# Tuning an antibody against a streptococcal DNA-binding protein

The starting design is an antibody Fv that uses loops from both chains to sit against a largely helical patch of its target, a DNA-binding protein from Streptococcus.

Target: MRKRSLREIRKHRRLTQEELALQTGISIRTIARYEKDVAMLRRAKYEKLRLIAAALSVSVDDIFLDDTSVFMKLKH

Starting design: VH: QVQLVQSGAEVKKPGASVKVSCKAFGYTFTSNEEHWVRQAPGQGLEWVGWISVKLGDTKYAQKFQGRVTMTRDTSISTAYMELSRLRSDDTAVYYCARYALRDGGLFFDVWGQGTMVTVSS VL: DIQMTQSPSSVSASVGDRVTIACRASQDVGYYVNWYQQRPGKAPQLLIYAASKLQSGVPSRFSGSGSGTDFTLTINSLQPEDFATYYCQQHSDYPLTFGGGTKLEIK

Structure prediction before any mutation:
Amino acid sequence: MRKRSLREIRKHRRLTQEELALQTGISIRTIARYEKDVAMLRRAKYEKLRLIAAALSVSVDDIFLDDTSVFMKLKH
Amino acid sequence: QVQLVQSGAEVKKPGASVKVSCKAFGYTFTSNEEHWVRQAPGQGLEWVGWISVKLGDTKYAQKFQGRVTMTRDTSISTAYMELSRLRSDDTAVYYCARYALRDGGLFFDVWGQGTMVTVSS
Amino acid sequence: DIQMTQSPSSVSASVGDRVTIACRASQDVGYYVNWYQQRPGKAPQLLIYAASKLQSGVPSRFSGSGSGTDFTLTINSLQPEDFATYYCQQHSDYPLTFGGGTKLEIK
């Protein structure tokens, strides 16, 4: 099954960014940055990724963390 | 009938510690975060930190890092803030507050009555 | 840290006046700003959340507006019970921060 973006998983669970922030203790700004910039999400400490995954009832492995710019580099 | 009730006023000497309690009534304690905010006499509000009641995780403002410890006891619906190595500029009213979500907003909707901590020689 | 700069620090006004209090954030905070009222000797109470939404039980003479960095609280037709200190507060990022307060005094 394809990994899904943080935003896709959150919206599927019908959670707002505010609800996710409350459940994880991560600031709204940080949640928004994680959804906007997958590189920032990938660099997050594992404990924060675990809190996010638990709030969304998924595993950390279900969350898409790949850098799409790596894609462009591999074409060569 | 939702309320937060704090422990009574404290007078301490510099270098001592203080532990303030905050007991919750009328709501599911584990559904919320508890925050601590202080106010020096004649001054504004200053955020001290918070605790996740469910998970026990904490976050503190940088100026309190290393001196503050927030805990909770879910069996008696009580949050605690302990501040150590007290100095005179820690003299303030310390409030606990419930951090709540409603209609997409996050806010302090219930505040304790405040606990005056006086630090003097 | 996001600084919240509140102005004026105090204002004298009469019953029936219109009062506007400003709050500026040092960074974009979206609409994640709350307003609290604090009467002397009392804990703060929520007035406005999400920049413009009125808390239940708050009179309609209170209104909030703004987004991004510039926010205002407006009190139309000031009443005797409105003489208090008002604080803005951002919750976009930690640490949570408050404005310095605006003391509203009777003229």

Every structure and outcome here is a computed estimate, and nothing has been measured. H: and L: mark the antibody's heavy and light chains, and residues without a prefix belong to the target. Numbering is sequential along each chain and follows no antibody scheme.

The heavy chain covers E19, L22 and G25, with H:D57 close to the similarly charged E47. The light chain meets E18 and the stretch from I26 to R29, where a target loop runs into a helix. Each design is made from, and compared with, the best one so far, called the template.

## L:Y32→D and L:D93→N

Problem: What happens with L:Y32→D in CDR-L1 and L:D93→N in CDR-L3 together?

Solution: Predicted affinity falls. In the template, L:Y32 hydrogen-bonds to E18 and rests against E18 and I28, while L:D93 hydrogen-bonds to S27 and touches R29. The new design cannot be placed reliably. An acid beside E18 and a lost negative charge beside R29 are both plausible costs, but their effects cannot be separated.

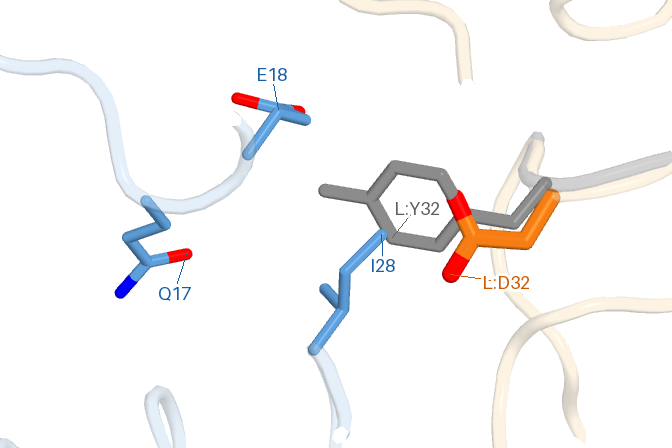
L:Y32→D is overlaid on the template's pose near Q17, E18 and I28, with the old side chain gray, the new one orange and target residues blue. Dashes in these pictures mark polar contacts in a single prediction; a bond that most other predictions lack is treated as absent in the text.

## L:S92→D

Problem: How does L:S92→D, which adds an acid to CDR-L3, fare?

Solution: It gives a poorer predicted binder. L:S92 makes a backbone-to-backbone hydrogen bond with R29, which needs no particular side chain. Aspartate might seem a natural partner for that arginine, but no dependable pose emerges, and the contacts leave the loss unexplained.

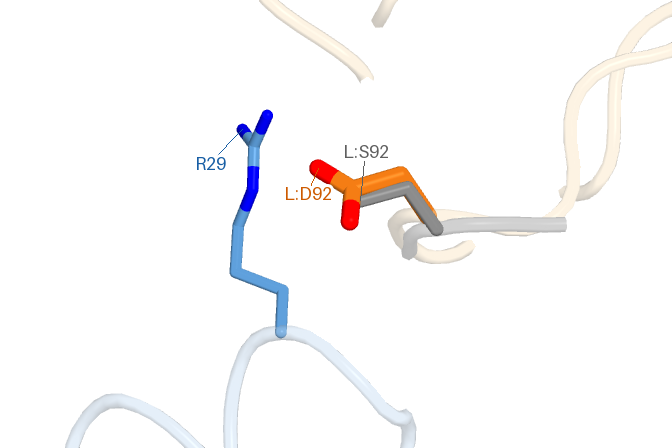
L:S92→D is shown beside R29, laid onto the template's pose.

## L:Y94→S

Problem: What does L:Y94→S do in CDR-L3?

Solution: It lowers predicted affinity. The tyrosine lies against I26 and S27 in the target's loop. The variant's position is uncertain, but serine is probably too small to cover the same surface.

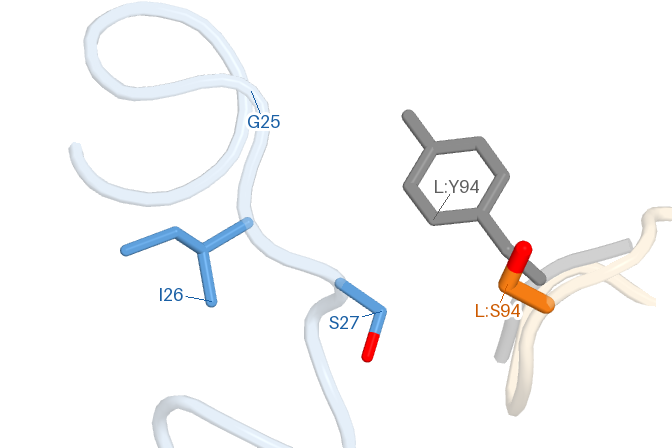
L:Y94→S is superimposed on the template's pose with G25, I26 and S27.

## L:S92→E

Problem: What about a longer acid in CDR-L3, through L:S92→E?

Solution: This design is a poorer predicted binder than the template. Its docking is unresolved, so the backbone bond to R29 may or may not survive. Since both acids lose despite their different reach, negative charge seems unwelcome here.

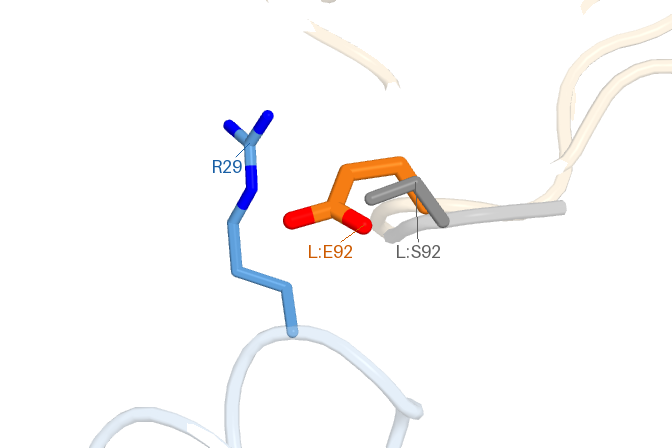
L:S92→E appears next to R29, using the template's pose.

## L:Y32→A and L:S52→D

Problem: How does L:Y32→A in CDR-L1 combine with L:S52→D in CDR-L2?

Solution: Predicted affinity drops, and the complex has no well-defined arrangement. Alanine has neither the hydroxyl that bonds to E18 nor the ring that meets I28. L:S52 has no consistent target contact, which makes the missing tyrosine the likelier cause, though the pair cannot prove it.

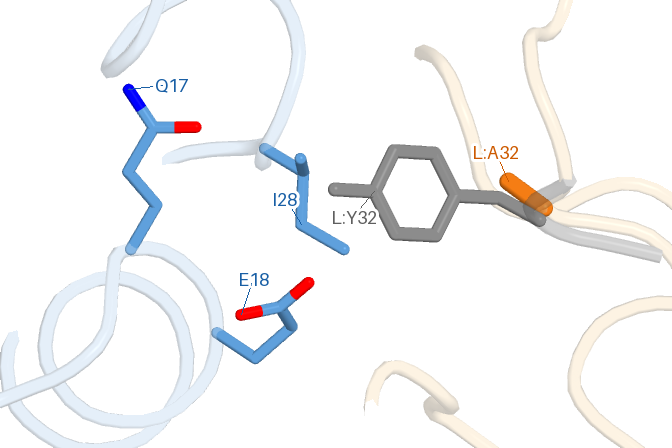
L:Y32→A is laid onto the template's pose beside Q17, E18 and I28.

## L:D93→T

Problem: What follows from L:D93→T in CDR-L3?

Solution: The result is a poorer predicted binder. The aspartate hydrogen-bonds to S27 and lies against the positive R29. Threonine can also hydrogen-bond, but it is neutral and branched. Charge or shape may therefore matter, although there is no trustworthy pose to check.

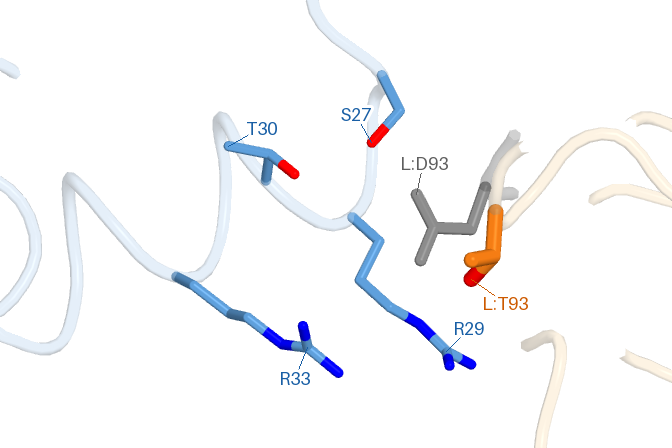
L:D93→T is overlaid on the template's pose among S27, R29, T30 and R33.

## L:Y94→L

Problem: How does an aliphatic side chain do in CDR-L3, with L:Y94→L?

Solution: Predicted affinity falls, so the starting design remains the template. Where leucine would sit is unclear. As neither it nor serine replaces tyrosine, I26 and S27 may need a broad, flat ring against them more than hydrophobicity alone.

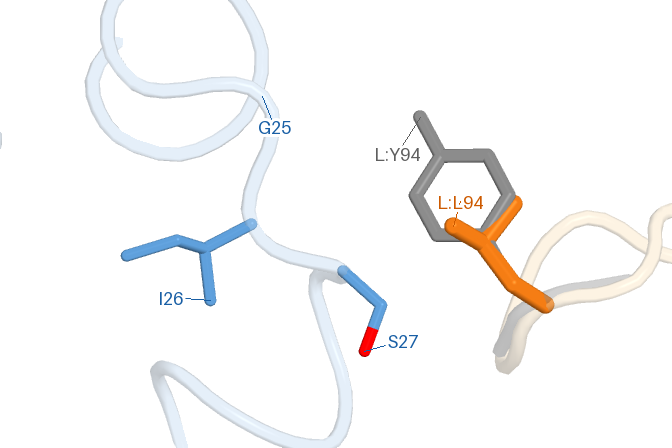
L:Y94→L is set into the template's pose near G25, I26 and S27.

## H:L101→V

Problem: What is the effect of shortening a CDR-H3 side chain with H:L101→V?

Solution: Predicted affinity rises, and this design becomes the template. Leucine touches E19 and L22; valine keeps both and adds E18, while H:L106 loses contact with I28. The compact, branched side chain may fit more neatly against this helix.

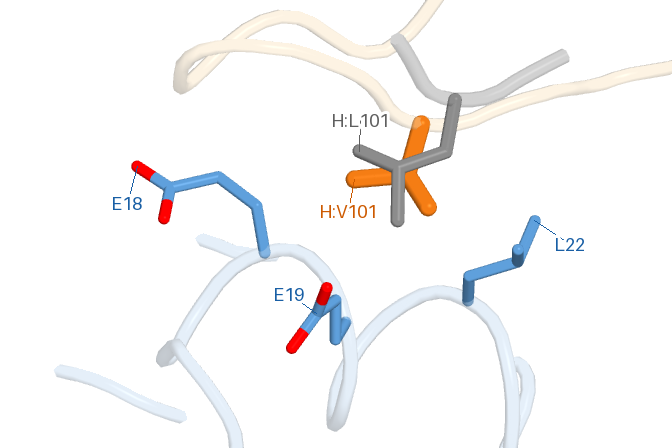
H:L101→V is shown with E18, E19 and L22.

## H:W50→Y

Problem: What comes of exchanging aromatics in CDR-H2 with H:W50→Y?

Solution: The design is a far poorer predicted binder, with no reliable placement on the target. Tryptophan rests on G25, where the absence of a side chain lets a ring approach the backbone. Tyrosine's smaller ring presumably fills that space less well.

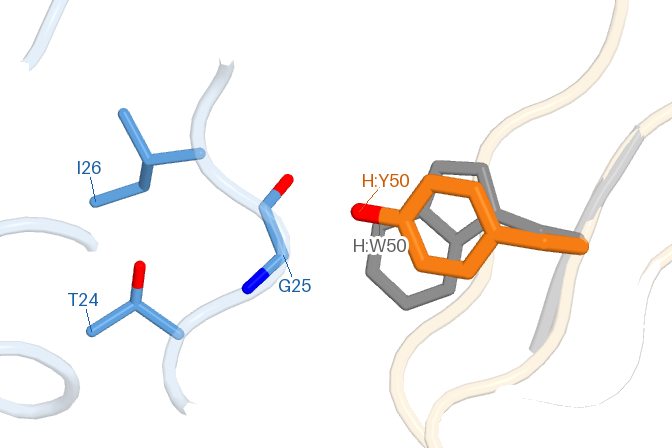
H:W50→Y is superimposed on the template's pose by T24, G25 and I26.

## L:S92→F

Problem: How does CDR-L3 respond to the ring introduced by L:S92→F?

Solution: This is a better predicted binder, and the change is carried forward. Phenylalanine keeps the backbone bond to R29 and also leans against that residue, while L:Q27 and L:D28 lose their hydrogen bonds to it. Arginine offers a good surface for an aromatic ring, and from this position covering it seems more useful than offering it an acid.

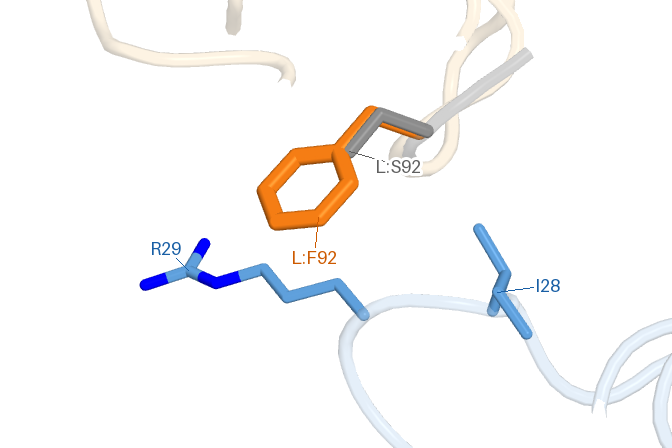
L:S92→F is shown alongside I28 and R29.

## L:D93→E

Problem: What does lengthening the CDR-L3 acid through L:D93→E do?

Solution: Predicted affinity falls. In the current template, L:D93 forms a salt bridge with R29 and a hydrogen bond to S27. Glutamate keeps the bridge but loses the bond, and the return of L:Q27's hydrogen bond to R29 apparently does not compensate. Aspartate seems to have the length to serve both partners.

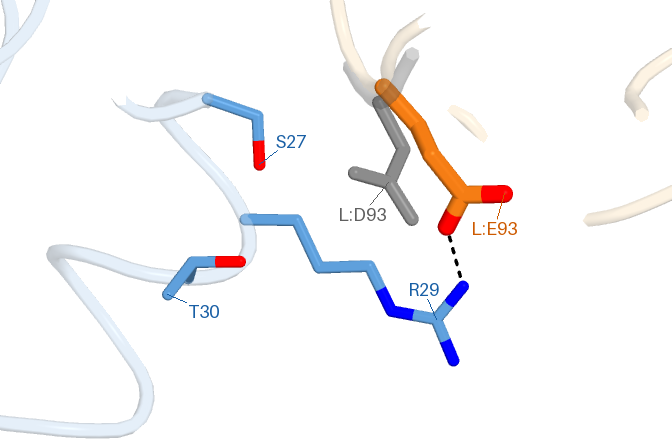
L:D93→E appears with S27, R29 and T30.

## H:L55→Q

Problem: What happens when H:L55→Q makes CDR-H2 more polar?

Solution: Predicted affinity falls sharply. Leucine only grazes Q23 and L51, and the variant's pose is uncertain, so the contacts do not explain a loss this large. Leucine might shield the edge of the interface or support its own loop.

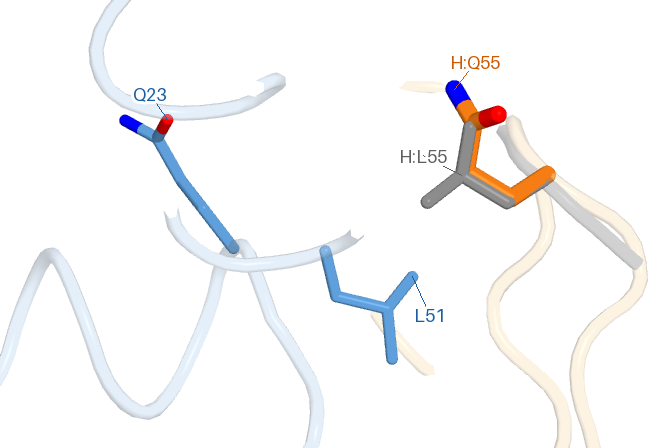
H:L55→Q is laid onto the template's pose near Q23 and L51.

## H:E33→P

Problem: How does proline fare in CDR-H1, with H:E33→P?

Solution: It makes a better predicted binder, which takes over as the template. Glutamate touches L22 and hydrogen-bonds to the backbone of G25; proline keeps only the L22 contact. Elsewhere, H:W50 gains contact with T24, and H:D57 meets L51 and forms a salt bridge with R50. A rigid, uncharged residue beside the hydrophobic L22 may help the neighbouring loop settle.

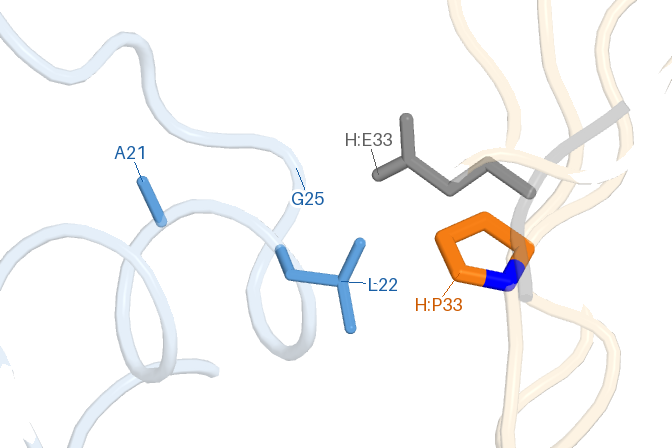
H:E33→P is shown with A21, L22 and G25.

## L:Y32→R

Problem: What does a positive charge in CDR-L1 bring, through L:Y32→R?

Solution: The design is a poorer predicted binder. Arginine forms a salt bridge with E18 and still touches I28, but tyrosine's packing against E18 is gone, as is that of L:D93 against S27. A ring with a hydroxyl seems to suit this spot better than a flexible, complementary charge.

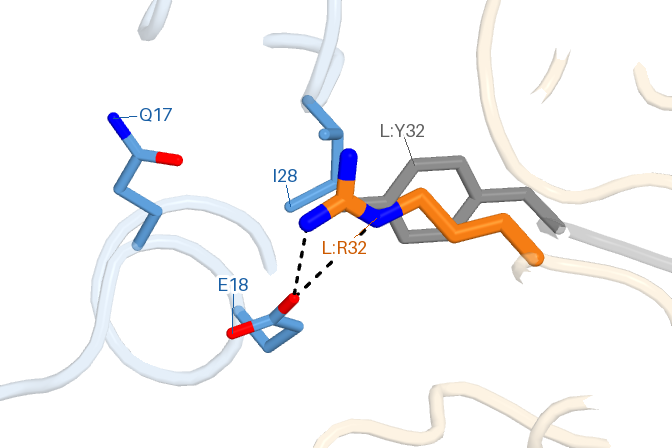
L:Y32→R appears beside Q17, E18 and I28.

## H:D57→R and L:H91→V

Problem: What results from pairing H:D57→R in CDR-H2 with L:H91→V in CDR-L3?

Solution: Predicted affinity rises, and both changes are kept. H:D57 pairs with R50 but sits near the negative E47. Arginine reverses this, lying against E47 and forming a salt bridge with it while sitting near the positive R50, and it retains the L51 contact. L:V91, like the histidine before it, only brushes I28. Meanwhile H:L106 regains I28 and H:W50 loses T24. The closer engagement of E47 is a plausible reason for the gain, but neither change is tested alone.

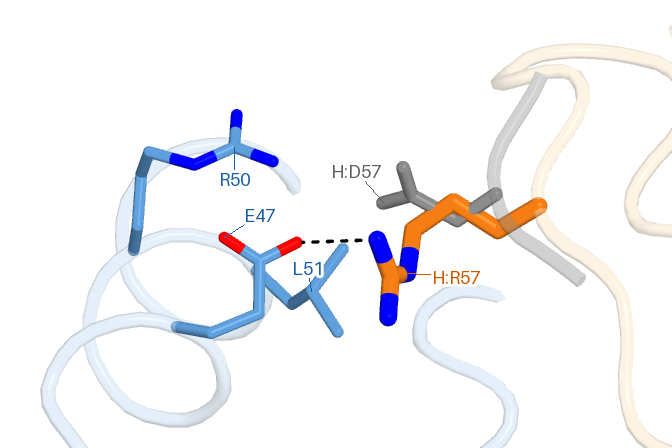
H:D57→R is shown among E47, R50 and L51.

## What this target wants

The best design overall carries H:E33→P, H:D57→R, H:L101→V, L:H91→V and L:S92→F. It is a far better predicted binder than the start, and its interface is modelled with confidence.

Final design: VH: QVQLVQSGAEVKKPGASVKVSCKAFGYTFTSNPEHWVRQAPGQGLEWVGWISVKLGRTKYAQKFQGRVTMTRDTSISTAYMELSRLRSDDTAVYYCARYAVRDGGLFFDVWGQGTMVTVSS VL: DIQMTQSPSSVSASVGDRVTIACRASQDVGYYVNWYQQRPGKAPQLLIYAASKLQSGVPSRFSGSGSGTDFTLTINSLQPEDFATYYCQQVFDYPLTFGGGTKLEIK

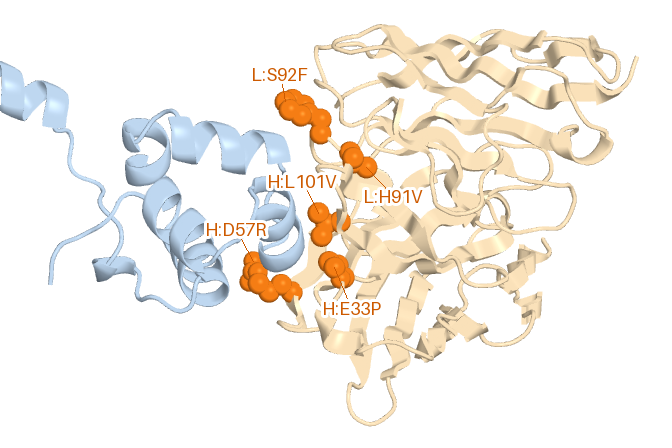
The whole final complex is shown with the target pale blue, the binder pale orange and the side chains that differ from the start as orange spheres.

Along the helix bearing E18, E19 and L22, the predictions favor compact nonpolar residues at H:P33 and H:V101, alongside H:Y99 and H:L106. They favor aromatics around that centre: H:W50 on G25, L:Y94 on S27, L:F92 on R29, and L:Y32 on I28 with a hydrogen bond to E18.

Charge is favored where its geometry fits. The short acid L:D93 serves both S27 and R29, and H:R57 pairs with E47, though its predicted benefit is seen only together with L:V91.

The predictions argue most strongly against swapping H:W50 for the smaller tyrosine or H:L55 for the polar glutamine. They also disfavor acids in place of L:F92, a longer or neutral substitute for L:D93, and giving up the rings of L:Y32 or L:Y94.